# Reading a minibinder interface with a DUF2510 protein

The target is a DUF2510 domain-containing protein from Pseudomonadota.

Target sequence: MNDCYSPHTGEHIRTDNPADWMGRAGTPAPDYDPTLASAFWRGGDWEVVEAQSPANSVPAVVSMRQARLALHAAGLLDAVSTAIESMSGVEGDAARIEWEYAQEIRRDWPVVVAVGGELGLSNDQLDALFQSASLM

Starting binder sequence: SIYEEILQKAQEAYRNAVEELQEAKKAGGEGMEEVREQLGIMLLELEYIAVKAAEEDEDAEEALRELLRQMETLRLMANLIYRILANQ

The two are predicted to dock like this:
């Protein structure tokens, strides 16, 4: 295993097969939990930067524009549209109206949970979608 | 454009990695960390390629900025999905 870094960002890369494009750090990277942090090479030393917690960073509300952009980036936009179009009853009618006209989408919105379930998305995956949407 | 092609490759890598993570989780979770690591390396390489291409194109600043923003979104989503699946 070799401790390399991205020349663009300094982000740590651990690999058995260093590529020519990778920077070679002069010292081993420190231990860190890659699910909770990232390490960055700063030209002579490593800096460990803690990642944001998903639970603390999941927004309650995102704009419809942000939501559609996040779904498009995830490849889910058409699937969500199809699921909403096939919902039945009064709840389906309301969902189609909100999908077409709402300016914002709430994390706790029942149609979000229902469509997510139809698509096999866990609550954790829905949280990730909302967090990514907030960055759009 | 090259930036649109890079984004398409990043999106495909992301989708494949998400599927692999889900399959690895169903199979007991072995190999999930390798999937996360390989996706991270692929995305960092695509970023490097984009930055190098933009150095030779004076009009690339906006396209590069938008590409990097969208790739950062993919990385955020992948990391969050990995953390969620790994903690189940």

All structures and effects of sequence changes described here are computed predictions, not measurements.

## The middle of helix 2

Problem: The starting binder is the first reference. What does L44N/Y48L do to it?

Solution: Predicted affinity is far lower. Binder Leu44 normally rests against target Ser6, Glu11 and Ile13, and binder Tyr48 against target Pro7 and Trp21. The variant cannot be placed reliably, so lost nonpolar packing is only a plausible cause.

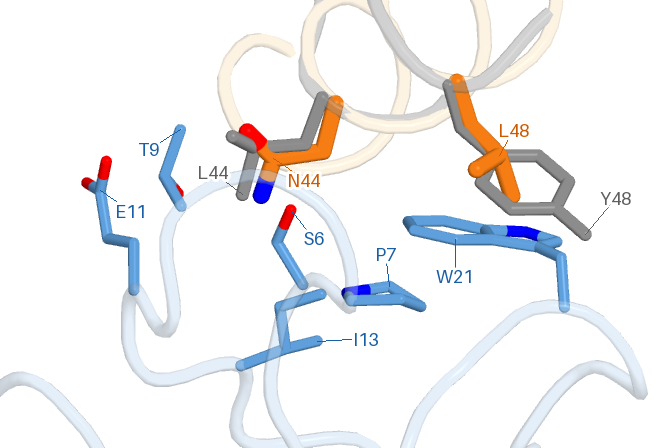
L44N/Y48L is overlaid on the reference pose near target Pro7, Ile13 and Trp21, with old side chains gray, new ones orange and target residues blue. Throughout, dashed lines are the polar contacts of just the one model drawn; only those that persist from model to model count as bonds in the text.

Problem: How does L44R/Y48F fare at the same positions?

Solution: Again predicted affinity is far lower, with no dependable binding geometry. Phenylalanine keeps an aromatic ring, so suspicion falls on putting charged arginine beside target Ile13, although neither swap is tested alone.

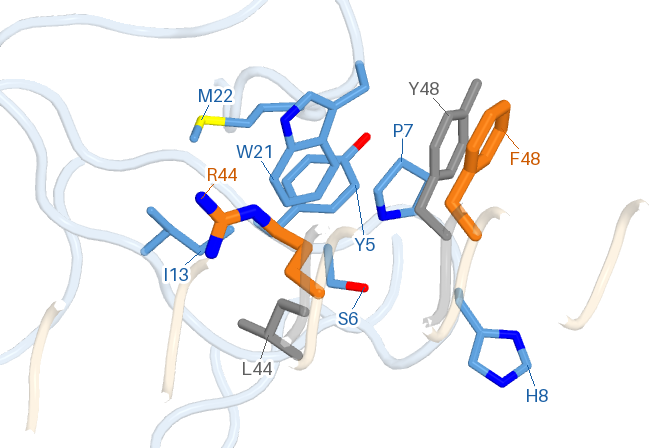
L44R/Y48F is overlaid on the reference pose near target Pro7, Ile13 and Trp21.

## Helix 3 and its neighbouring helices

Problem: What follows from T73R/N79R in helix 3?

Solution: Predicted affinity is far higher, and this variant becomes the reference. Binder Thr73 lay against target Ser132, whereas Arg73 reaches target Leu135 and hydrogen-bonds to its backbone. Binder Asn79 only grazed target Pro34 and Thr35, whereas Arg79 bonds to the Pro34 backbone and contacts target Ala51. Binder Val18 also gains contact with target Ala73. Arginine's reach and hydrogen-bond donors probably suit these backbone sites, but the credit cannot be divided between the swaps.

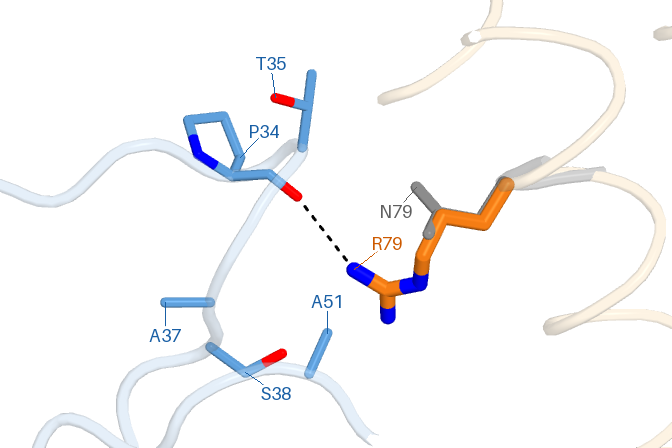
N79R appears near target Pro34, Thr35 and Ala51, with the old binder overlaid on the new pose.

Problem: Which way does E45I/Y48Q, in helix 2, move the prediction?

Solution: It gives much lower predicted affinity. In the reference, binder Glu45 and Tyr48 both lean on target Trp21, and Tyr48 also meets target Pro7. Changing both may leave the tryptophan poorly covered, though the variant's placement is too uncertain to tell.

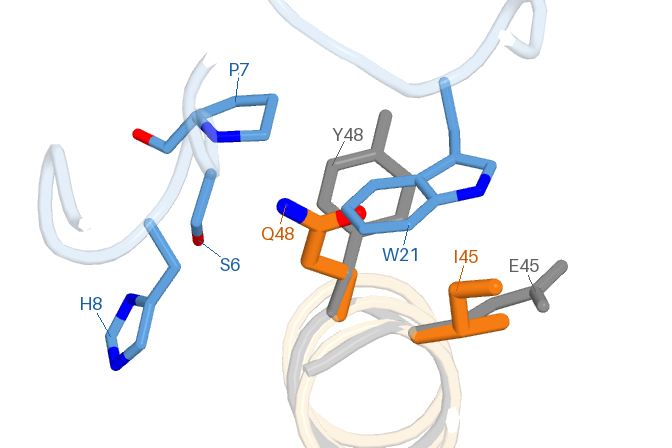
E45I/Y48Q is overlaid on the reference pose near target Pro7, His8 and Trp21.

Problem: V18I/R36V/I84F alters each helix. What is the result?

Solution: Predicted affinity is lower. Binder Ile18 still meets target Ala73, but Val36 lacks the contact Arg36 made with target Pro34. Binder Phe84 reaches target Leu76 and Leu121 while giving up Ile84's packing against target Ala128 and backbone hydrogen bond to target Gln125. Binder Arg79 also loses target Pro34 and Ala51. These losses may outweigh the ring's added packing.

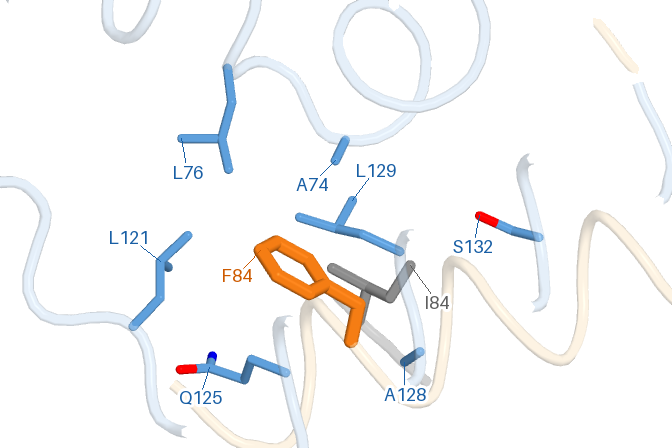
I84F is shown among target Ala74, Leu76, Leu121, Gln125 and Leu129.

Problem: What does Y48R do alone?

Solution: This single swap leaves predicted affinity far lower, and no reliable pose emerges. Binder Tyr48 therefore matters in this reference. Its ring probably fits against target Pro7 and Trp21 in a way that flexible, positively charged arginine cannot reproduce.

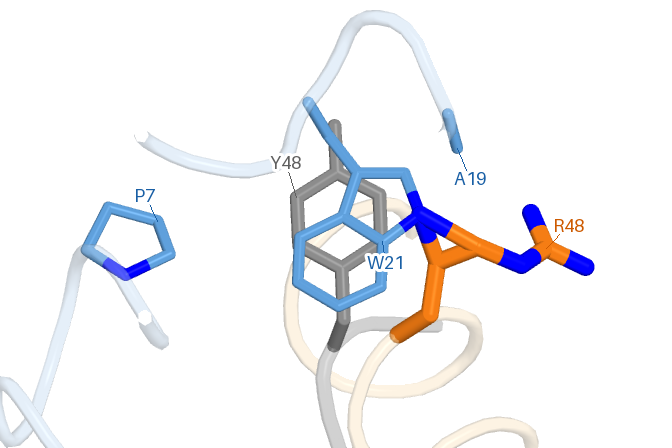
Y48R is shown beside target Pro7, Ala19 and Trp21.

Problem: How does R36P/E47F/L80R, spanning helices 2 and 3, compare?

Solution: Its predicted affinity is lower, and the binder sits differently. Binder Arg36 and Glu47 touched target Pro34 and His8 respectively, but their replacements find no stable partner. Binder position 80 leaves target Ala128, Gln131 and Ser132 for target Leu36. Proline may disturb helix 2, and arginine may fit poorly where leucine packed.

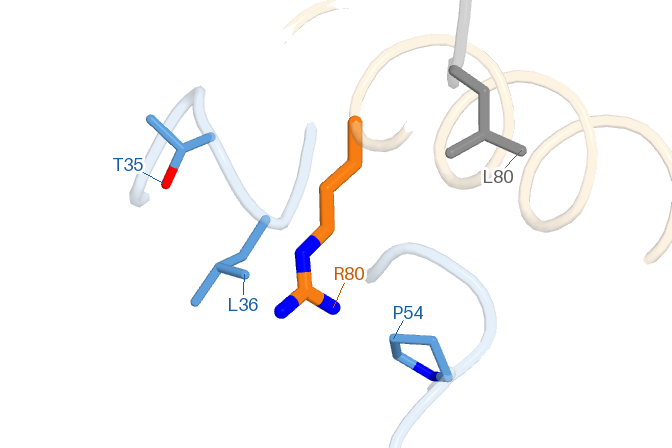
L80R appears near target Thr35, Leu36 and Pro54, with the old binder overlaid on the new pose.

## The binder's C-terminal end

Problem: What happens with R79M/I84V/Q88Y?

Solution: Predicted affinity is higher, making this the new reference. Binder Met79 trades arginine's contacts with target Pro34 and Ala51 for packing against target Thr35. The smaller binder Val84 releases target Ala74 but retains target Gln125, Ala128 and Leu129. In the binder's terminal loop, Gln88 lay on target Leu76, while Tyr88 only brushes Gln125. Binder Gln22 and Ile81 now reach Ala74, and Gln22 also meets target Gly75. This suggests better seating overall, attributable to no single swap.

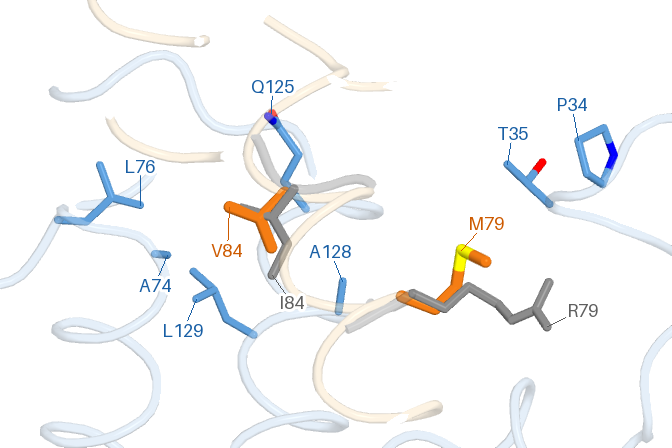
I84V and R79M are shown with target Pro34, Thr35, Gln125, Ala128 and Leu129.

Problem: What is the effect of L80F in helix 3?

Solution: Predicted affinity is essentially unchanged, so Leu80 stays. Binder Phe80 keeps leucine's partners, target Ala128, Gln131 and Ser132, and adds target Ala55 and Leu135. Binder Ile81 also picks up Ser132. The site appears to accept a larger hydrophobic group without rewarding it.

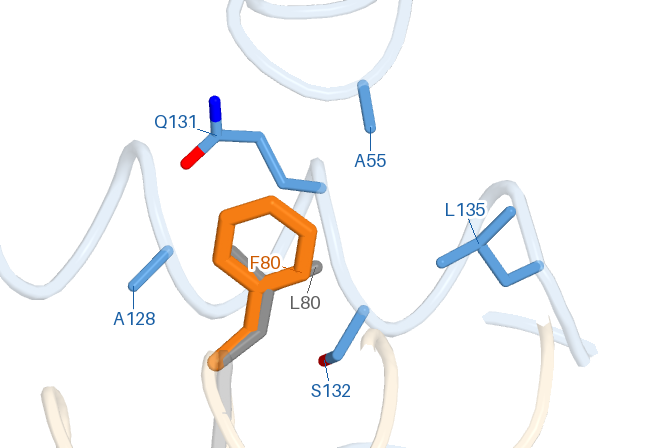
L80F is shown with target Ala55, Ala128, Gln131, Ser132 and Leu135.

Problem: Where does I81Y/L85V leave the design?

Solution: Predicted affinity ends up far lower. In the reference, binder Ile81 covers target Ala73 and Ala74, and binder Leu85 also meets Ala74. Alanines let helices approach closely, so tyrosine might crowd this patch while valine falls short. Without a trustworthy pose, this remains conjecture.

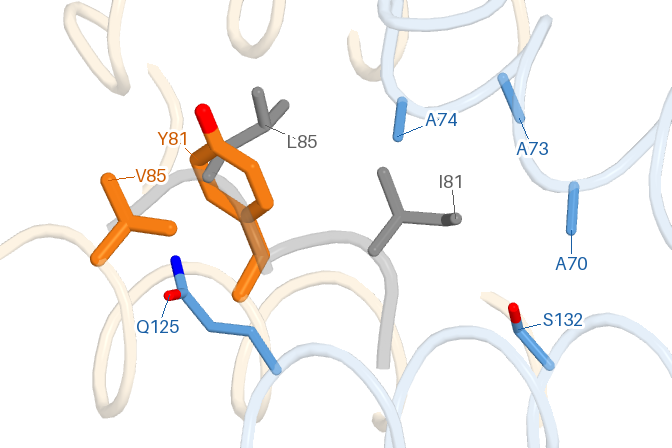
I81Y/L85V is overlaid on the reference pose near target Ala70, Ala73 and Ala74.

Problem: What comes of Y48I/L85K?

Solution: Much lower predicted affinity results, and the binder's placement is uncertain. One swap removes the ring facing target Pro7 and Trp21, and the other puts a charge where leucine met target Ala74. Either could be responsible.

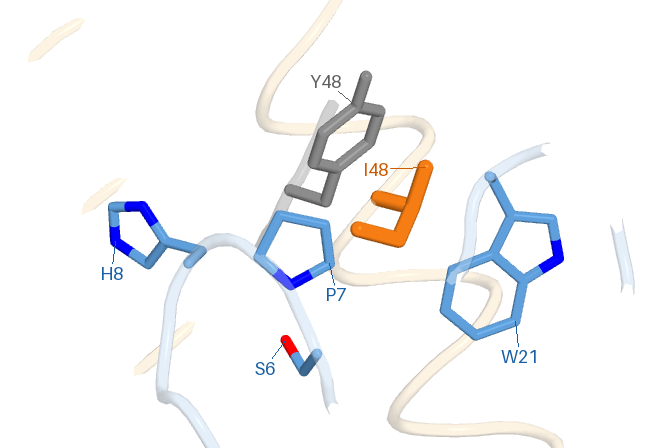
Y48I is shown beside target Pro7, His8 and Trp21.

## Polar contacts across the helices

Problem: How does Y48E/K52T/M77I perform?

Solution: Predicted affinity holds about level, and the reference is kept. Binder Glu48 preserves tyrosine's contacts with target Pro7 and Trp21, and adds packing and a hydrogen bond with target His8. Binder Thr52 skims His8, where Lys52 had no steady partner, and binder Ile77 meets target Leu135 and Met136 as methionine did. The new hydrogen bond may offset the missing ring, although the accompanying swaps could contribute.

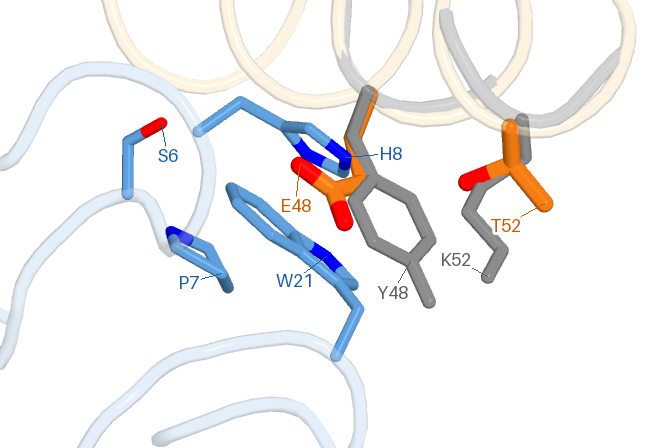
Y48E and K52T are shown near target Pro7, His8 and Trp21.

Problem: What does R73H/N87D change?

Solution: The variant has lower predicted affinity. Binder His73 keeps arginine's packing and backbone hydrogen bond with target Leu135. Binder Asp87, however, hardly reaches target Gln125, where Asn87 packed and made a backbone hydrogen bond, and binder Gln22 loses target Ala74. The contacts point toward N87D, but that swap is not isolated.

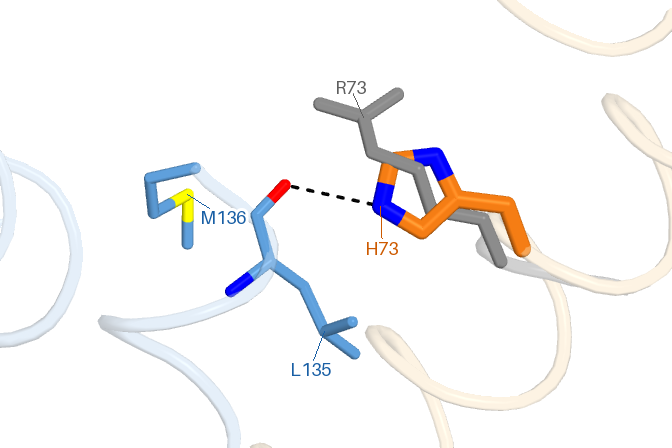
R73H is shown beside target Leu135 and Met136.

Problem: How does the design respond to Q22L/I41N, in helices 1 and 2?

Solution: Predicted affinity comes out lower. Binder Leu22 still lies against target Ala74 and Gly75 but cannot make glutamine's hydrogen bonds to the backbone of target His72 and Ala73. Binder Asn41 exchanges isoleucine's packing against target Ile13 for a bond to the target Arg14 backbone, which apparently does not repay the losses.

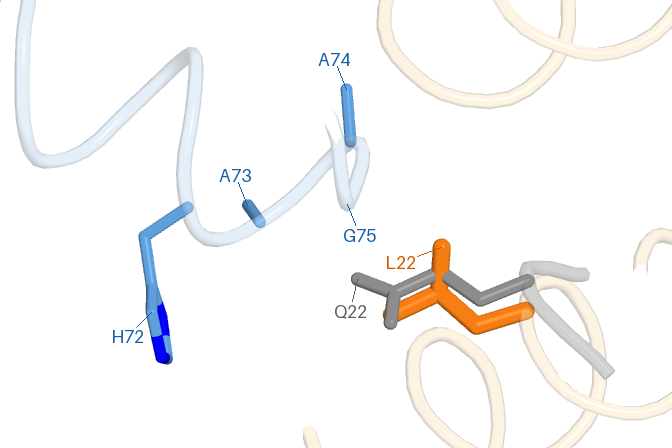
Q22L is shown beside target His72, Ala73, Ala74 and Gly75.

Problem: What does G40K do in helix 2?

Solution: Predicted affinity is higher, and the swap joins the reference. Binder Gly40 had no lasting target contact. Lys40 lies against target Glu11, forms a salt bridge with it and hydrogen-bonds to the target His12 backbone. The gain belongs to this swap, probably through charge pairing, though replacing glycine may also steady the helix.

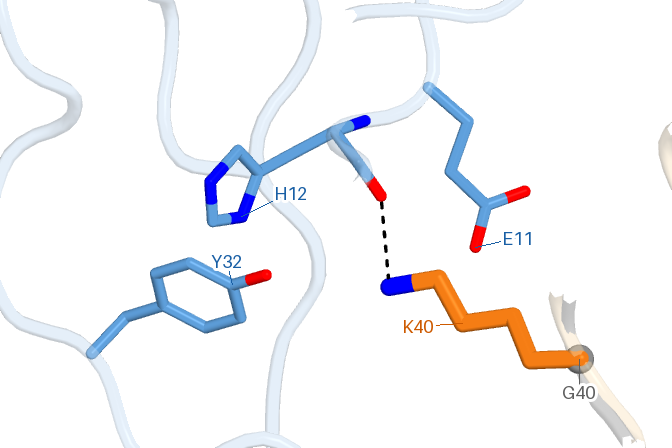
G40K is shown with target Glu11, His12 and Tyr32.

Problem: What does R73F do in helix 3?

Solution: It makes predicted affinity far lower. The side chain of binder Phe73 cannot donate arginine's hydrogen bond to the target Leu135 backbone, and it settles on target Ser132 as the pose shifts. Binder Met77 leaves target Leu135 and Met136 for Ala128, and binder Leu80 loses target Gln131. New contacts from binder Lys40 to target Tyr32 and binder Met79 to target Leu36 do not compensate. Arg73 plausibly holds helix 3 in register.

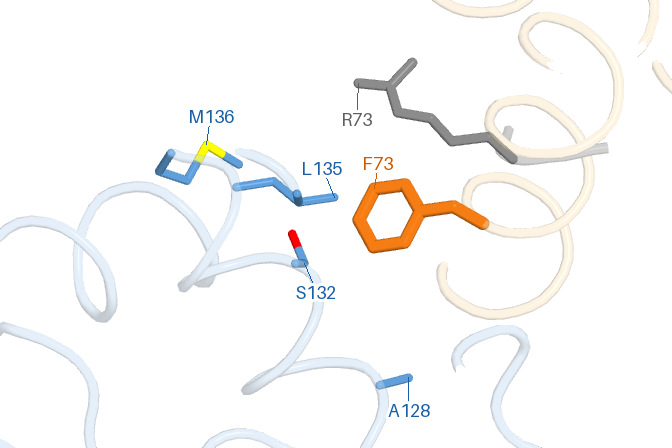
R73F is shown with target Ala128, Ser132, Leu135 and Met136.

## The whole interface

The best design carries G40K/T73R/N79M/I84V/Q88Y relative to the start, and its predicted affinity is far higher.

Final sequence: SIYEEILQKAQEAYRNAVEELQEAKKAGGEGMEEVREQLKIMLLELEYIAVKAAEEDEDAEEALRELLRQMERLRLMAMLIYRVLANY

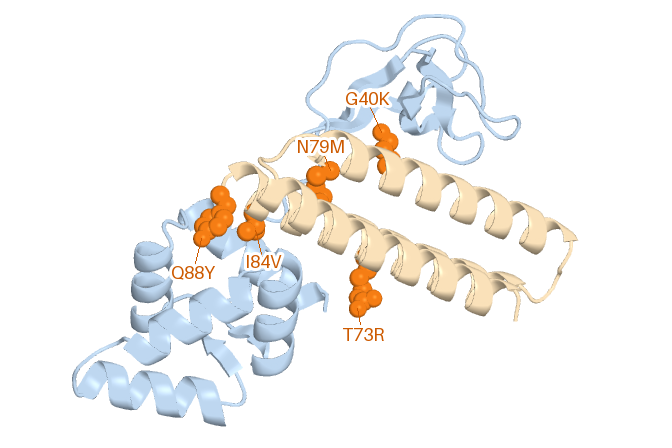
The final complex shows the target in pale blue and the binder in pale orange, with side chains that differ from the start as orange spheres.

On binder helix 2, the predictions favor lysine at 40 beside target Glu11, aliphatic residues at 41 and 44 against target Ile13, and tyrosine at 48 against target Pro7 and Trp21. Glutamate at 48 is tolerated in the one combination tried.

On helix 3, they favor arginine at 73 for the target Leu135 backbone, and they retain binder Arg75's salt bridge to Glu11. Nonpolar residues at binder positions 77, 80, 81, 84 and 85 cover the target around Ala74, Ala128 and Leu135, while binder Met79 and Tyr82 meet target Thr35. Amides at binder positions 22 and 87 suit the sites at target His72/Ala73 and Gln125. In the final model, binder Tyr88 rests on target Leu76, Leu119 and Leu121.

The predictions most clearly disfavor arginine at binder position 48 and phenylalanine at 73. Combined swaps also caution against polar residues at 44, changes of size or charge at 81 and 85, and replacing binder Arg36, which contacts target Pro34.